Engineer: The target is a DUF6471 domain-containing protein from Pseudomonadota, possibly just one domain of it: MVDWYQVAGNVLRAELARQGISYRQLATLLAGIGVSETQRSIANKMSRGSFSFAFFLQCMRALGRMDFRVDLTDIS

The starting antibody Fv, numbered sequentially along each chain, is: VH: EVQLVESGGDLVKPGGSLKLSCAASGFTFSSYLMSWVRQTPDKRLEWVATITQDGDDTYYPDSVKGRFTISRDNAKNTLYLQMSSLKSEDSAMYYCARISYELGGAFGYWGQGTLVTVSA VL: DIVMTQSPSSLTVTAGEKVTMSCTSSQSDERSRYRNNFLTWYQQKPGQPPKVLIYWVSKRASGVPDRFTGSGSGTDFTLTISSVQAEDLAVYYCQNGNLFNPTFGGGTKLELK

Predicted structure:
């Protein structure tokens, strides 16, 4: 059975890894666009994978992504 | 109304030290990332330091890393820049600046600056 | 470090002319060039600190006249003034929006003839 929470966390972790951005740096980038998050809160959200879609969008914006596409074909 | 007032600029000799202050008012100081940005005599702008809201993280360019320390006292609404091992290249107008999230993280508010001159 | 290259270094124009100036970011790595999307333009008039004109490449700050237009993508960005006014005499700086190492271009000085 697919753990969809793990899939969600992995999608966001992959984007952070692609850009070379740590959770601490993400907290700083989010603060730069007016989103208050801590490194610890980010780590917890990423570990659980149950973060809101709004949080995901905030992360994409803070990372400079103006569009994003998720490929679901390889999830098993 | 947002106000940033820098002070502490002076004439110093190479190798000397100086501490700059920036008094902030008109906004919740502890909610914002703050920076120092300098303008050299040839009018080039150089970022010199950024500090996070609670002071837990600081960032510097290589040109000042190890010589400059940004700090803040949120109870006093004051930003600081401790400068040491000063060089002639550090001569500039030093601005206190607020990272303004309503402007996409740009330096949205600047003080009028405080002048630092490093000369033998 | 990211280098922001502006050209030309100065312009002398007649009031009412269209002006275009450029800014190029050295940050071209596909993995990180999205951070150029925070590209900011500042205007600095004599005796004043810089003022934000344009942020996120193309968004005008509040109170900025619509004759100022920012554009570009990737590593190449432009600021256009569609009809220069006397009050537009200033130096214009671009800045990458990288919070961890913000850097400024060398500036373009706009003068009237």
């Amino acid at each position: 059975m697919v753990d969809w929470y793990q899939v969600a966390g992995n999608v966001l972790r992959a984007e952070l890894a692609r850009q070379g951005i740590s959770y601490r740096q993400l907290a700083t980038l989010l603060a730069g666009i007016g989103v208050s998050e801590t490194q610890r809160s980010i780590a917890n959200k990423m570990s659980r994978g149950s973060f809101s879609f709004a949080f995901f969008l905030q992360c994409m914006r803070a990372l400079g992504r103006m569009d994003f596409r998720v490929d679901l074909t390889d999830i098993s | 109304e947002v106000q940033l007032v820098e002070s502490g600029g002076d004439l110093v000799k190479p190798g000397g030290s100086l501490k700059l202050s920036c008094a902030a008012s008109g906004f919740t100081f502890s909610s914002y990332l703050m920076s120092w940005v300098r303008q050299t005599p040839d009018k080039r702008l150089e970022w010199v330091a950024t500090i996070t809201q609670d002071g837990d993280d600081t960032y510097y360019p290589d040109s000042v890393k190890g010589r400059f320390t940004i700090s803040r006292d949120n109870a006093k609404n004051t930003l600081y820049l401790q400068m040491s091992s000063l060089k002639s290249e550090d001569s500039a107008m030093y601005y206190c600046a607020r990272i303004s999230y309503e402007l996409g993280g740009a330096f949205g508010y600047w003080g009028q600056g405080t002048l630092v001159t490093v000369s033998a | 470090d990211i280098v922001m290259t502006q050209s030309p270094s100065s312009l002398t124009v007649t009031a009412g002319e269209k002006v275009t100036m450029s800014c190029t970011s050295s940050q071209s790595d596909e993995r990180s060039r999205y951070r150029n999307n925070f590209l900011t333009w500042y205007q600095q008039k004599p005796g004043q600190p810089p003022k934000v004109l344009i942020y996120w490449v193309s968004k005008r700050a509040s109170g900025v006249p619509d004759r100022f237009t920012g554009s570009g993508s990737g590593t190449d960005f432009t600021l256009t003034i569609s009809s220069v006014q006397a009050e537009d005499l200033a130096v214009y700086y671009c800045q990458n929006g990288n919070l961890f190492n913000p850097t400024f271009g060398g500036g373009t000085k706009l003068e009237l003839k």

Analyst: Every structure and outcome here is computed, and none comes from a binding measurement.

Engineer: What happens with serine in place of light Phe100, in CDR-L3?

Analyst: That variant is expected to be a far weaker binder than the starting design, our template. The ring rests against the target's Gln25, Thr28 and Leu29. Serine yields no reliable pose, probably because it is too small and polar to cover that helical surface.

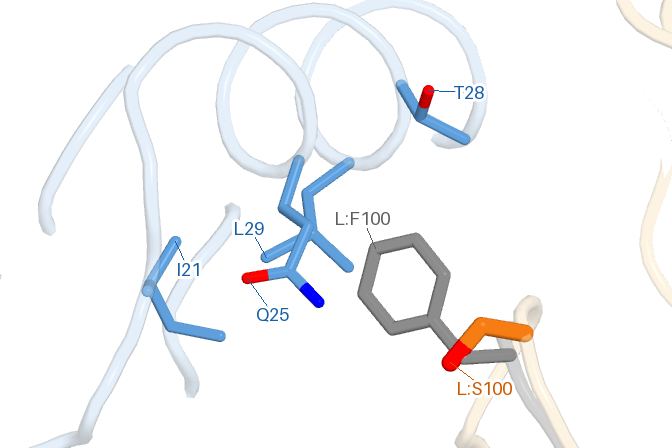
Serine in place of light Phe100, overlaid on the template's pose near target Gln25, Thr28 and Leu29, with the old side chain gray, the new one orange and the target blue. Only one of the repeated predictions is pictured each time, with dashes for its possible hydrogen bonds; the discussion ignores those that don't recur across predictions.

Engineer: And lysine in place of light Phe100?

Analyst: Again we expect a far weaker binder, and its position is uncertain. Lysine has length, but would bring a charge up to the target's hydrophobic Leu29.

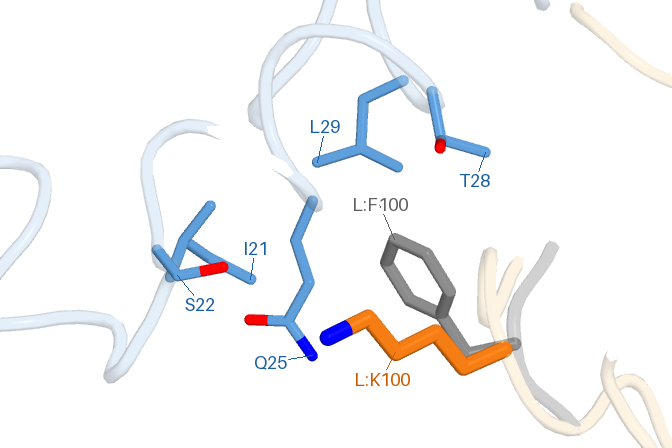
Lysine in place of light Phe100, overlaid on the template's pose near target Gln25, Thr28 and Leu29.

Engineer: What about serine in place of light Phe38, in CDR-L1?

Analyst: A much weaker binder is expected. The ring lies over the target's Ala62 and Gly64, whose minimal side chains let a flat group come close. Serine presumably leaves a gap, and no dependable pose emerges.

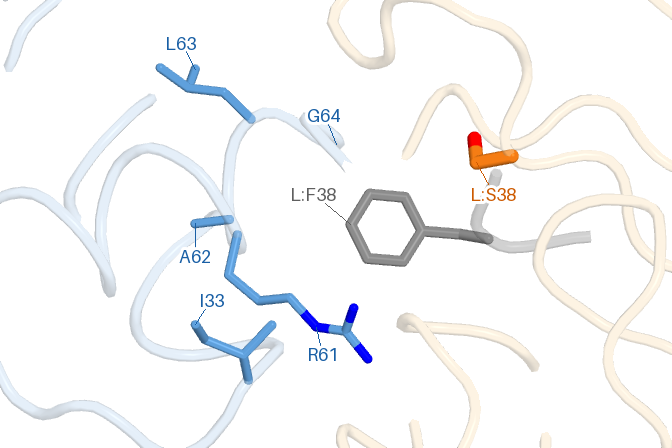
Serine in place of light Phe38, with target Ala62, Leu63 and Gly64.

Engineer: How does leucine in place of heavy Gly104, in CDR-H3, fare?

Analyst: It is expected to be a stronger binder and becomes the template. Glycine only grazes the target's Gly32, while leucine reaches Ile33 and Arg61, probably burying more nonpolar surface. Light Trp56 and Val57 also gain contact with target Gly64 and Met66, respectively.

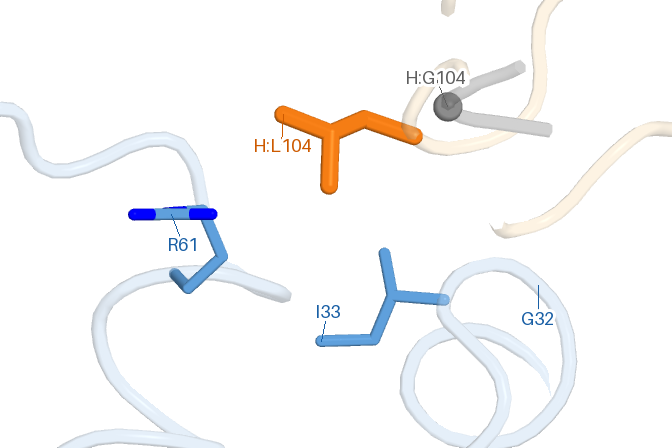
Leucine in place of heavy Gly104, with target Gly32, Ile33 and Arg61.

Engineer: Take lysine in place of heavy Leu33, in CDR-H1.

Analyst: The prediction is a far weaker binder, with no trustworthy pose. Leucine meets the target's Ala31, whose methyl group offers nothing to offset a charge.

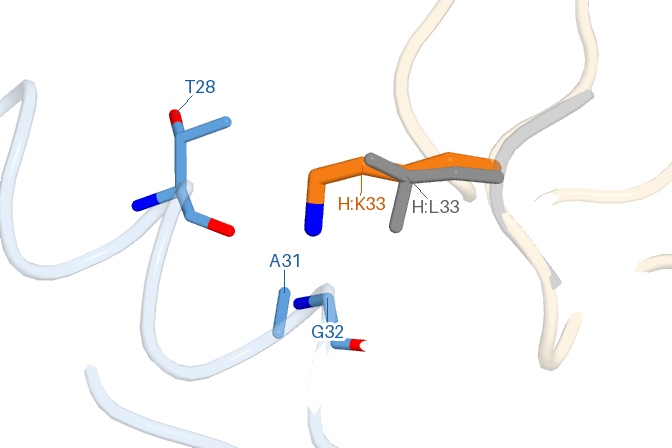
Lysine in place of heavy Leu33, overlaid on the template's pose near target Ala31.

Engineer: What of leucine in place of light Phe100?

Analyst: This one is expected to bind more strongly, so it is the new template. Leucine keeps the contacts with target Gln25, Thr28 and Leu29, and light Leu99 gains Gly32. Alongside serine and lysine, this suggests the site needs hydrophobic bulk but not a ring.

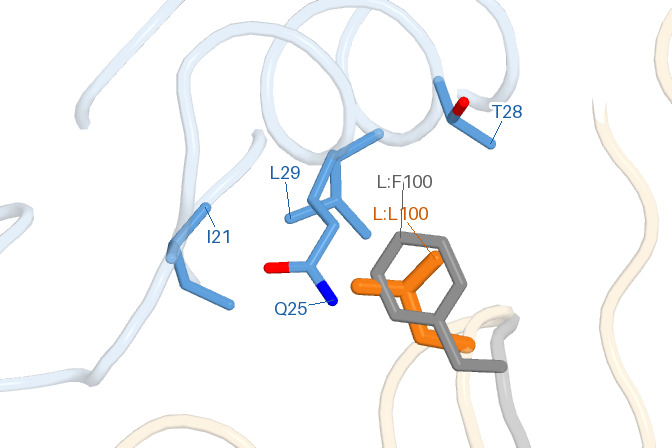
Leucine in place of light Phe100, with target Gln25, Thr28 and Leu29.

Engineer: And phenylalanine in place of heavy Leu104?

Analyst: Predicted binding is about the same, and leucine stays. The ring keeps the target's Arg61 but loses Ile33; perhaps its broad face against arginine compensates.

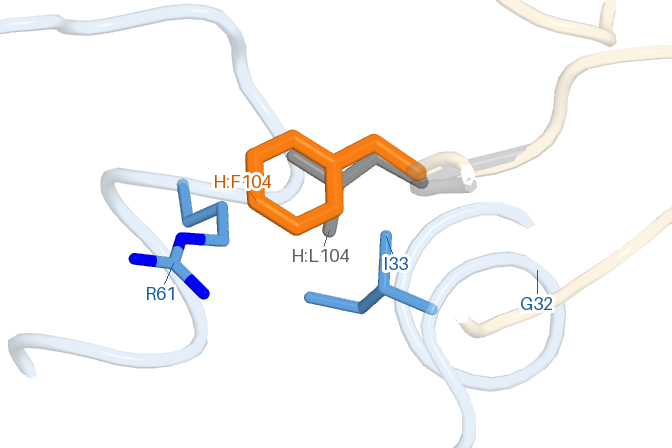
Phenylalanine in place of heavy Leu104, with target Ile33 and Arg61.

Engineer: What does glutamate in place of heavy Asp57, in CDR-H2, do?

Analyst: It gives what is expected to be a weaker binder. Both acids touch the target's Arg24 and form a salt bridge with it, and light Trp56 even gains Arg61, so the contacts don't explain the loss.

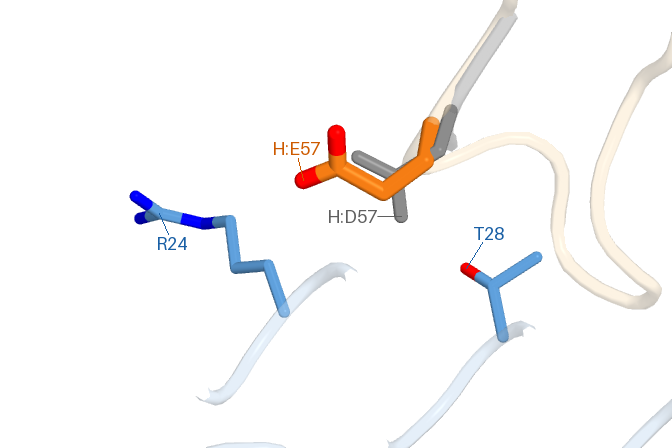
Glutamate in place of heavy Asp57, with target Arg24 and Thr28.

Engineer: How about lysine in place of heavy Gly105, in CDR-H3?

Analyst: Expect a weaker binder. Lysine retains glycine's backbone hydrogen bond to target Gly32, touches Gly32 and Ile33, and bonds to Ala62's backbone. However, light Arg31 and Tyr34 lose target Gln19, and light Leu99 trades Gly32 for Thr28. Accommodating lysine may displace the light chain.

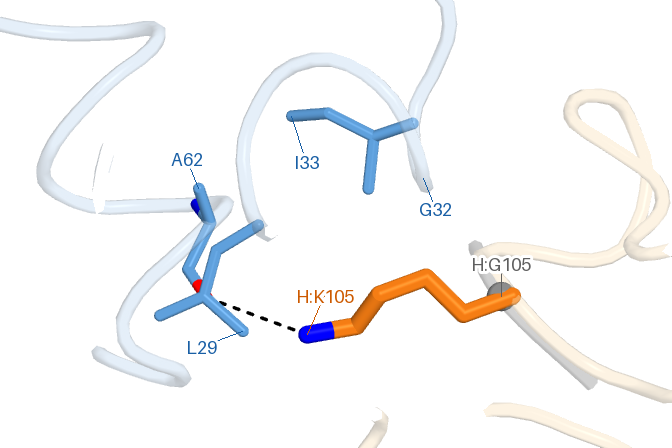
Lysine in place of heavy Gly105, with target Gly32, Ile33 and Ala62.

Engineer: Suppose we combine glutamate in place of heavy Asp57 with isoleucine in place of heavy Leu104.

Analyst: Together they are expected to make a weaker binder. Both positions keep their partners, and heavy Leu33 and Gln53 gain contacts, but hydrogen bonds vanish from heavy Gly105 to target Gly32 and from light Tyr34 to target Arg65. Glutamate is unfavorable alone, so isoleucine's share is unclear.

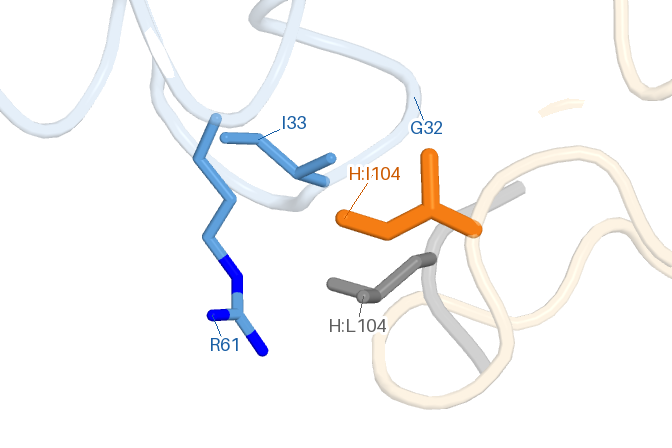
Isoleucine in place of heavy Leu104, with target Gly32, Ile33 and Arg61.

Engineer: And valine in place of heavy Leu33, with glutamine in place of heavy Gly105?

Analyst: Little change in binding is expected, and the template stands. Valine still meets the target's Ala31. Glutamine touches Gly32 and swaps the backbone bond there for a hydrogen bond to Leu29's backbone. The edits could each be neutral or could cancel.

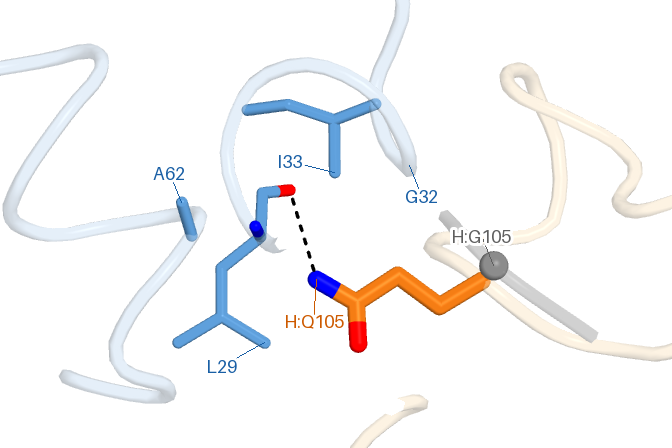
Glutamine in place of heavy Gly105, with target Leu29 and Gly32.

Engineer: What about proline in place of heavy Met34, in CDR-H1, with glutamine in place of heavy Tyr101, in CDR-H3?

Analyst: The pair is expected to be a stronger binder, and both edits enter the template. Neither methionine nor proline touches the target consistently, and glutamine meets target Ile33 and Gly34 as tyrosine does. Light Arg31 loses target Gln19. These contacts don't account for the gain, and neither edit can be credited alone.

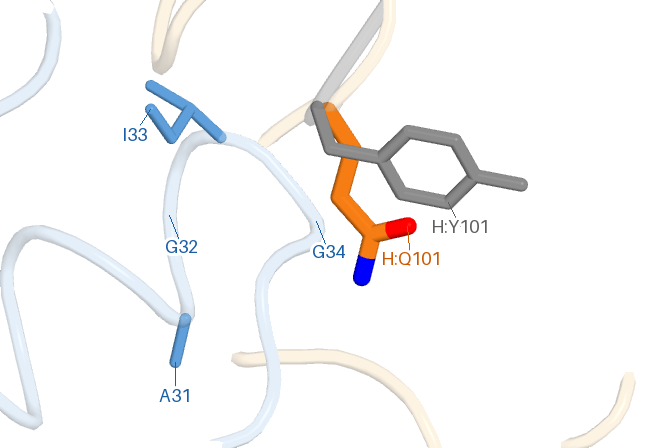
Glutamine in place of heavy Tyr101, with target Ile33 and Gly34.

Engineer: How does threonine in place of heavy Tyr59, in CDR-H2, turn out?

Analyst: A weaker binder is predicted. Tyrosine lies against the target's Thr28 and hydrogen-bonds to it, while threonine seems too short to reach. Heavy Thr52 also loses Thr28 and heavy Asp57 its salt bridge, suggesting the ring steadies this loop.

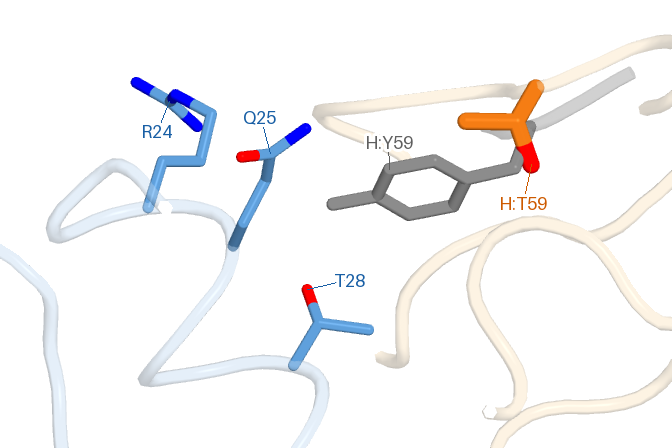
Threonine in place of heavy Tyr59, with target Arg24 and Thr28.

Engineer: Consider tryptophan in place of heavy Leu104, with glutamate in place of light Trp56, in CDR-L2.

Analyst: That variant is expected to bind more weakly. The new tryptophan keeps target Ile33 and Arg61. Glutamate keeps Met66, loses Gly64 and forms a salt bridge with Arg61, but light Lys59 now sits near that same positive charge. Heavy Gly105 also loses its backbone bond. Either edit could be responsible.

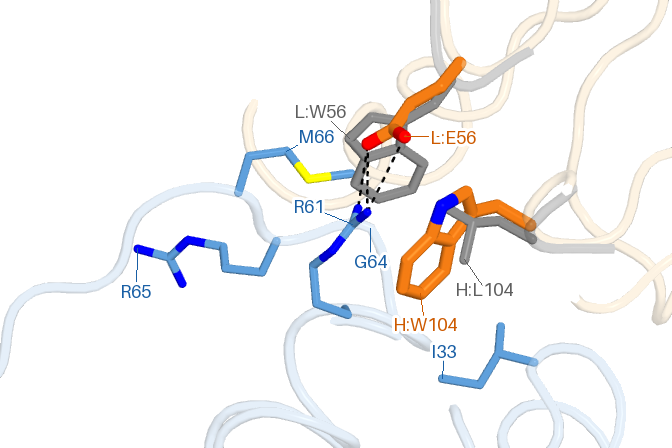
Glutamate in place of light Trp56 and tryptophan in place of heavy Leu104, with target Ile33, Arg61, Gly64 and Met66.

Engineer: And lysine in place of heavy Leu104?

Analyst: Here we expect a weaker binder. Lysine still touches the target's Ile33, but its charge approaches Arg61 and is probably repelled, unlike leucine or phenylalanine. Light Phe38 also loses target Ala62.

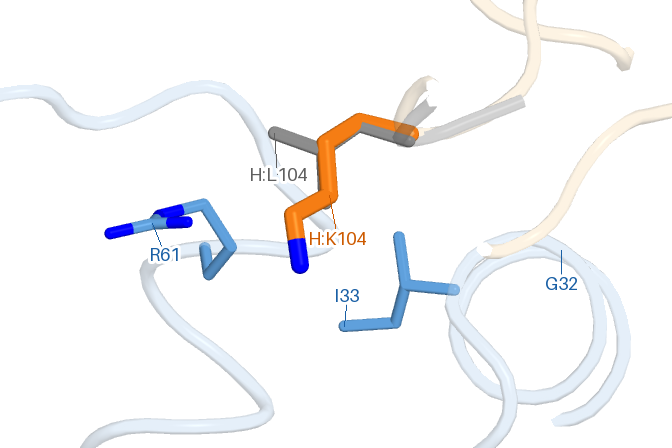
Lysine in place of heavy Leu104, with target Ile33 and Arg61.

Engineer: What happens with arginine in place of heavy Leu33?

Analyst: It is expected to be a far weaker binder and cannot be placed reliably. As with lysine, a long, charged side chain seems to suit the target's Ala31 poorly, whereas leucine and valine both make contact.

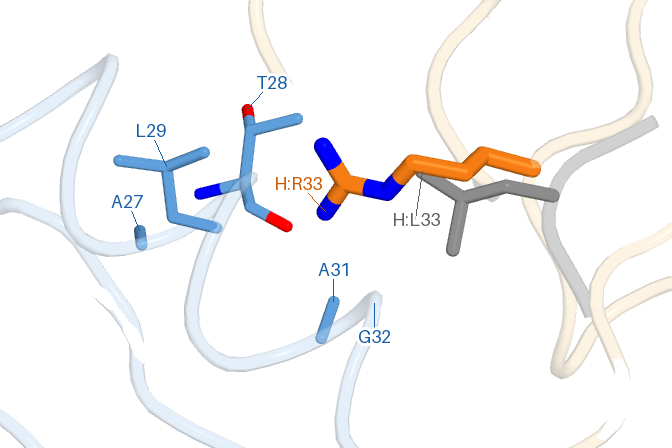
Arginine in place of heavy Leu33, overlaid on the template's pose near target Ala31.

Engineer: And lysine in place of heavy Tyr59?

Analyst: Predicted binding is far weaker. Lysine finds no lasting contact to replace tyrosine's hold on target Thr28, and heavy Thr52 loses that residue too. Repulsion from the target's nearby Arg24 might explain why it fares worse than threonine.

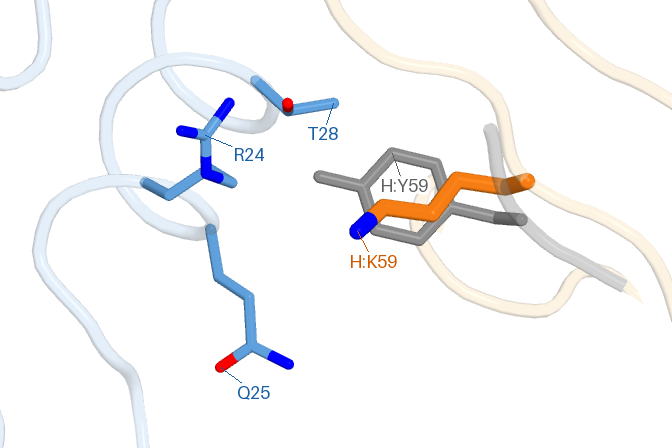
Lysine in place of heavy Tyr59, with target Arg24 and Thr28.

Engineer: Which design comes out best?

Analyst: The template with heavy Pro34, Gln101 and Leu104 and light Leu100. It has a confidently modelled interface and is expected to be a far stronger binder than the start. Its sequence is: VH: EVQLVESGGDLVKPGGSLKLSCAASGFTFSSYLPSWVRQTPDKRLEWVATITQDGDDTYYPDSVKGRFTISRDNAKNTLYLQMSSLKSEDSAMYYCARISQELLGAFGYWGQGTLVTVSA VL: DIVMTQSPSSLTVTAGEKVTMSCTSSQSDERSRYRNNFLTWYQQKPGQPPKVLIYWVSKRASGVPDRFTGSGSGTDFTLTISSVQAEDLAVYYCQNGNLLNPTFGGGTKLELK

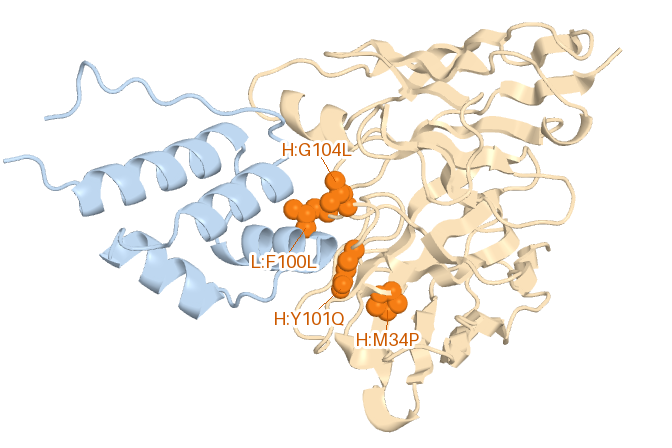
The final complex, with the target pale blue, the binder pale orange and the side chains that differ from the start as orange spheres.

Engineer: So what does this target want from a binder?

Analyst: The predictions favor hydrophobic cover for its helices: leucine at light 100 against Gln25, Thr28 and Leu29, leucine or phenylalanine at heavy 104 by Arg61, a compact nonpolar residue at heavy 33 against Ala31, and phenylalanine at light 38 over Ala62 to Gly64. They favor heavy Tyr59 bonding to Thr28, heavy Asp57 pairing with Arg24, and heavy Gly105 bonding to Gly32's backbone. Heavy Pro34 and Gln101 are supported only as a pair.

They disfavor positive charge at heavy 33, 59, 104 and 105 and light 100, and small polar replacements for the contacting rings at heavy 59 and light 38 and 100. An added hydrogen bond or salt bridge need not improve predicted binding when contacts elsewhere are lost.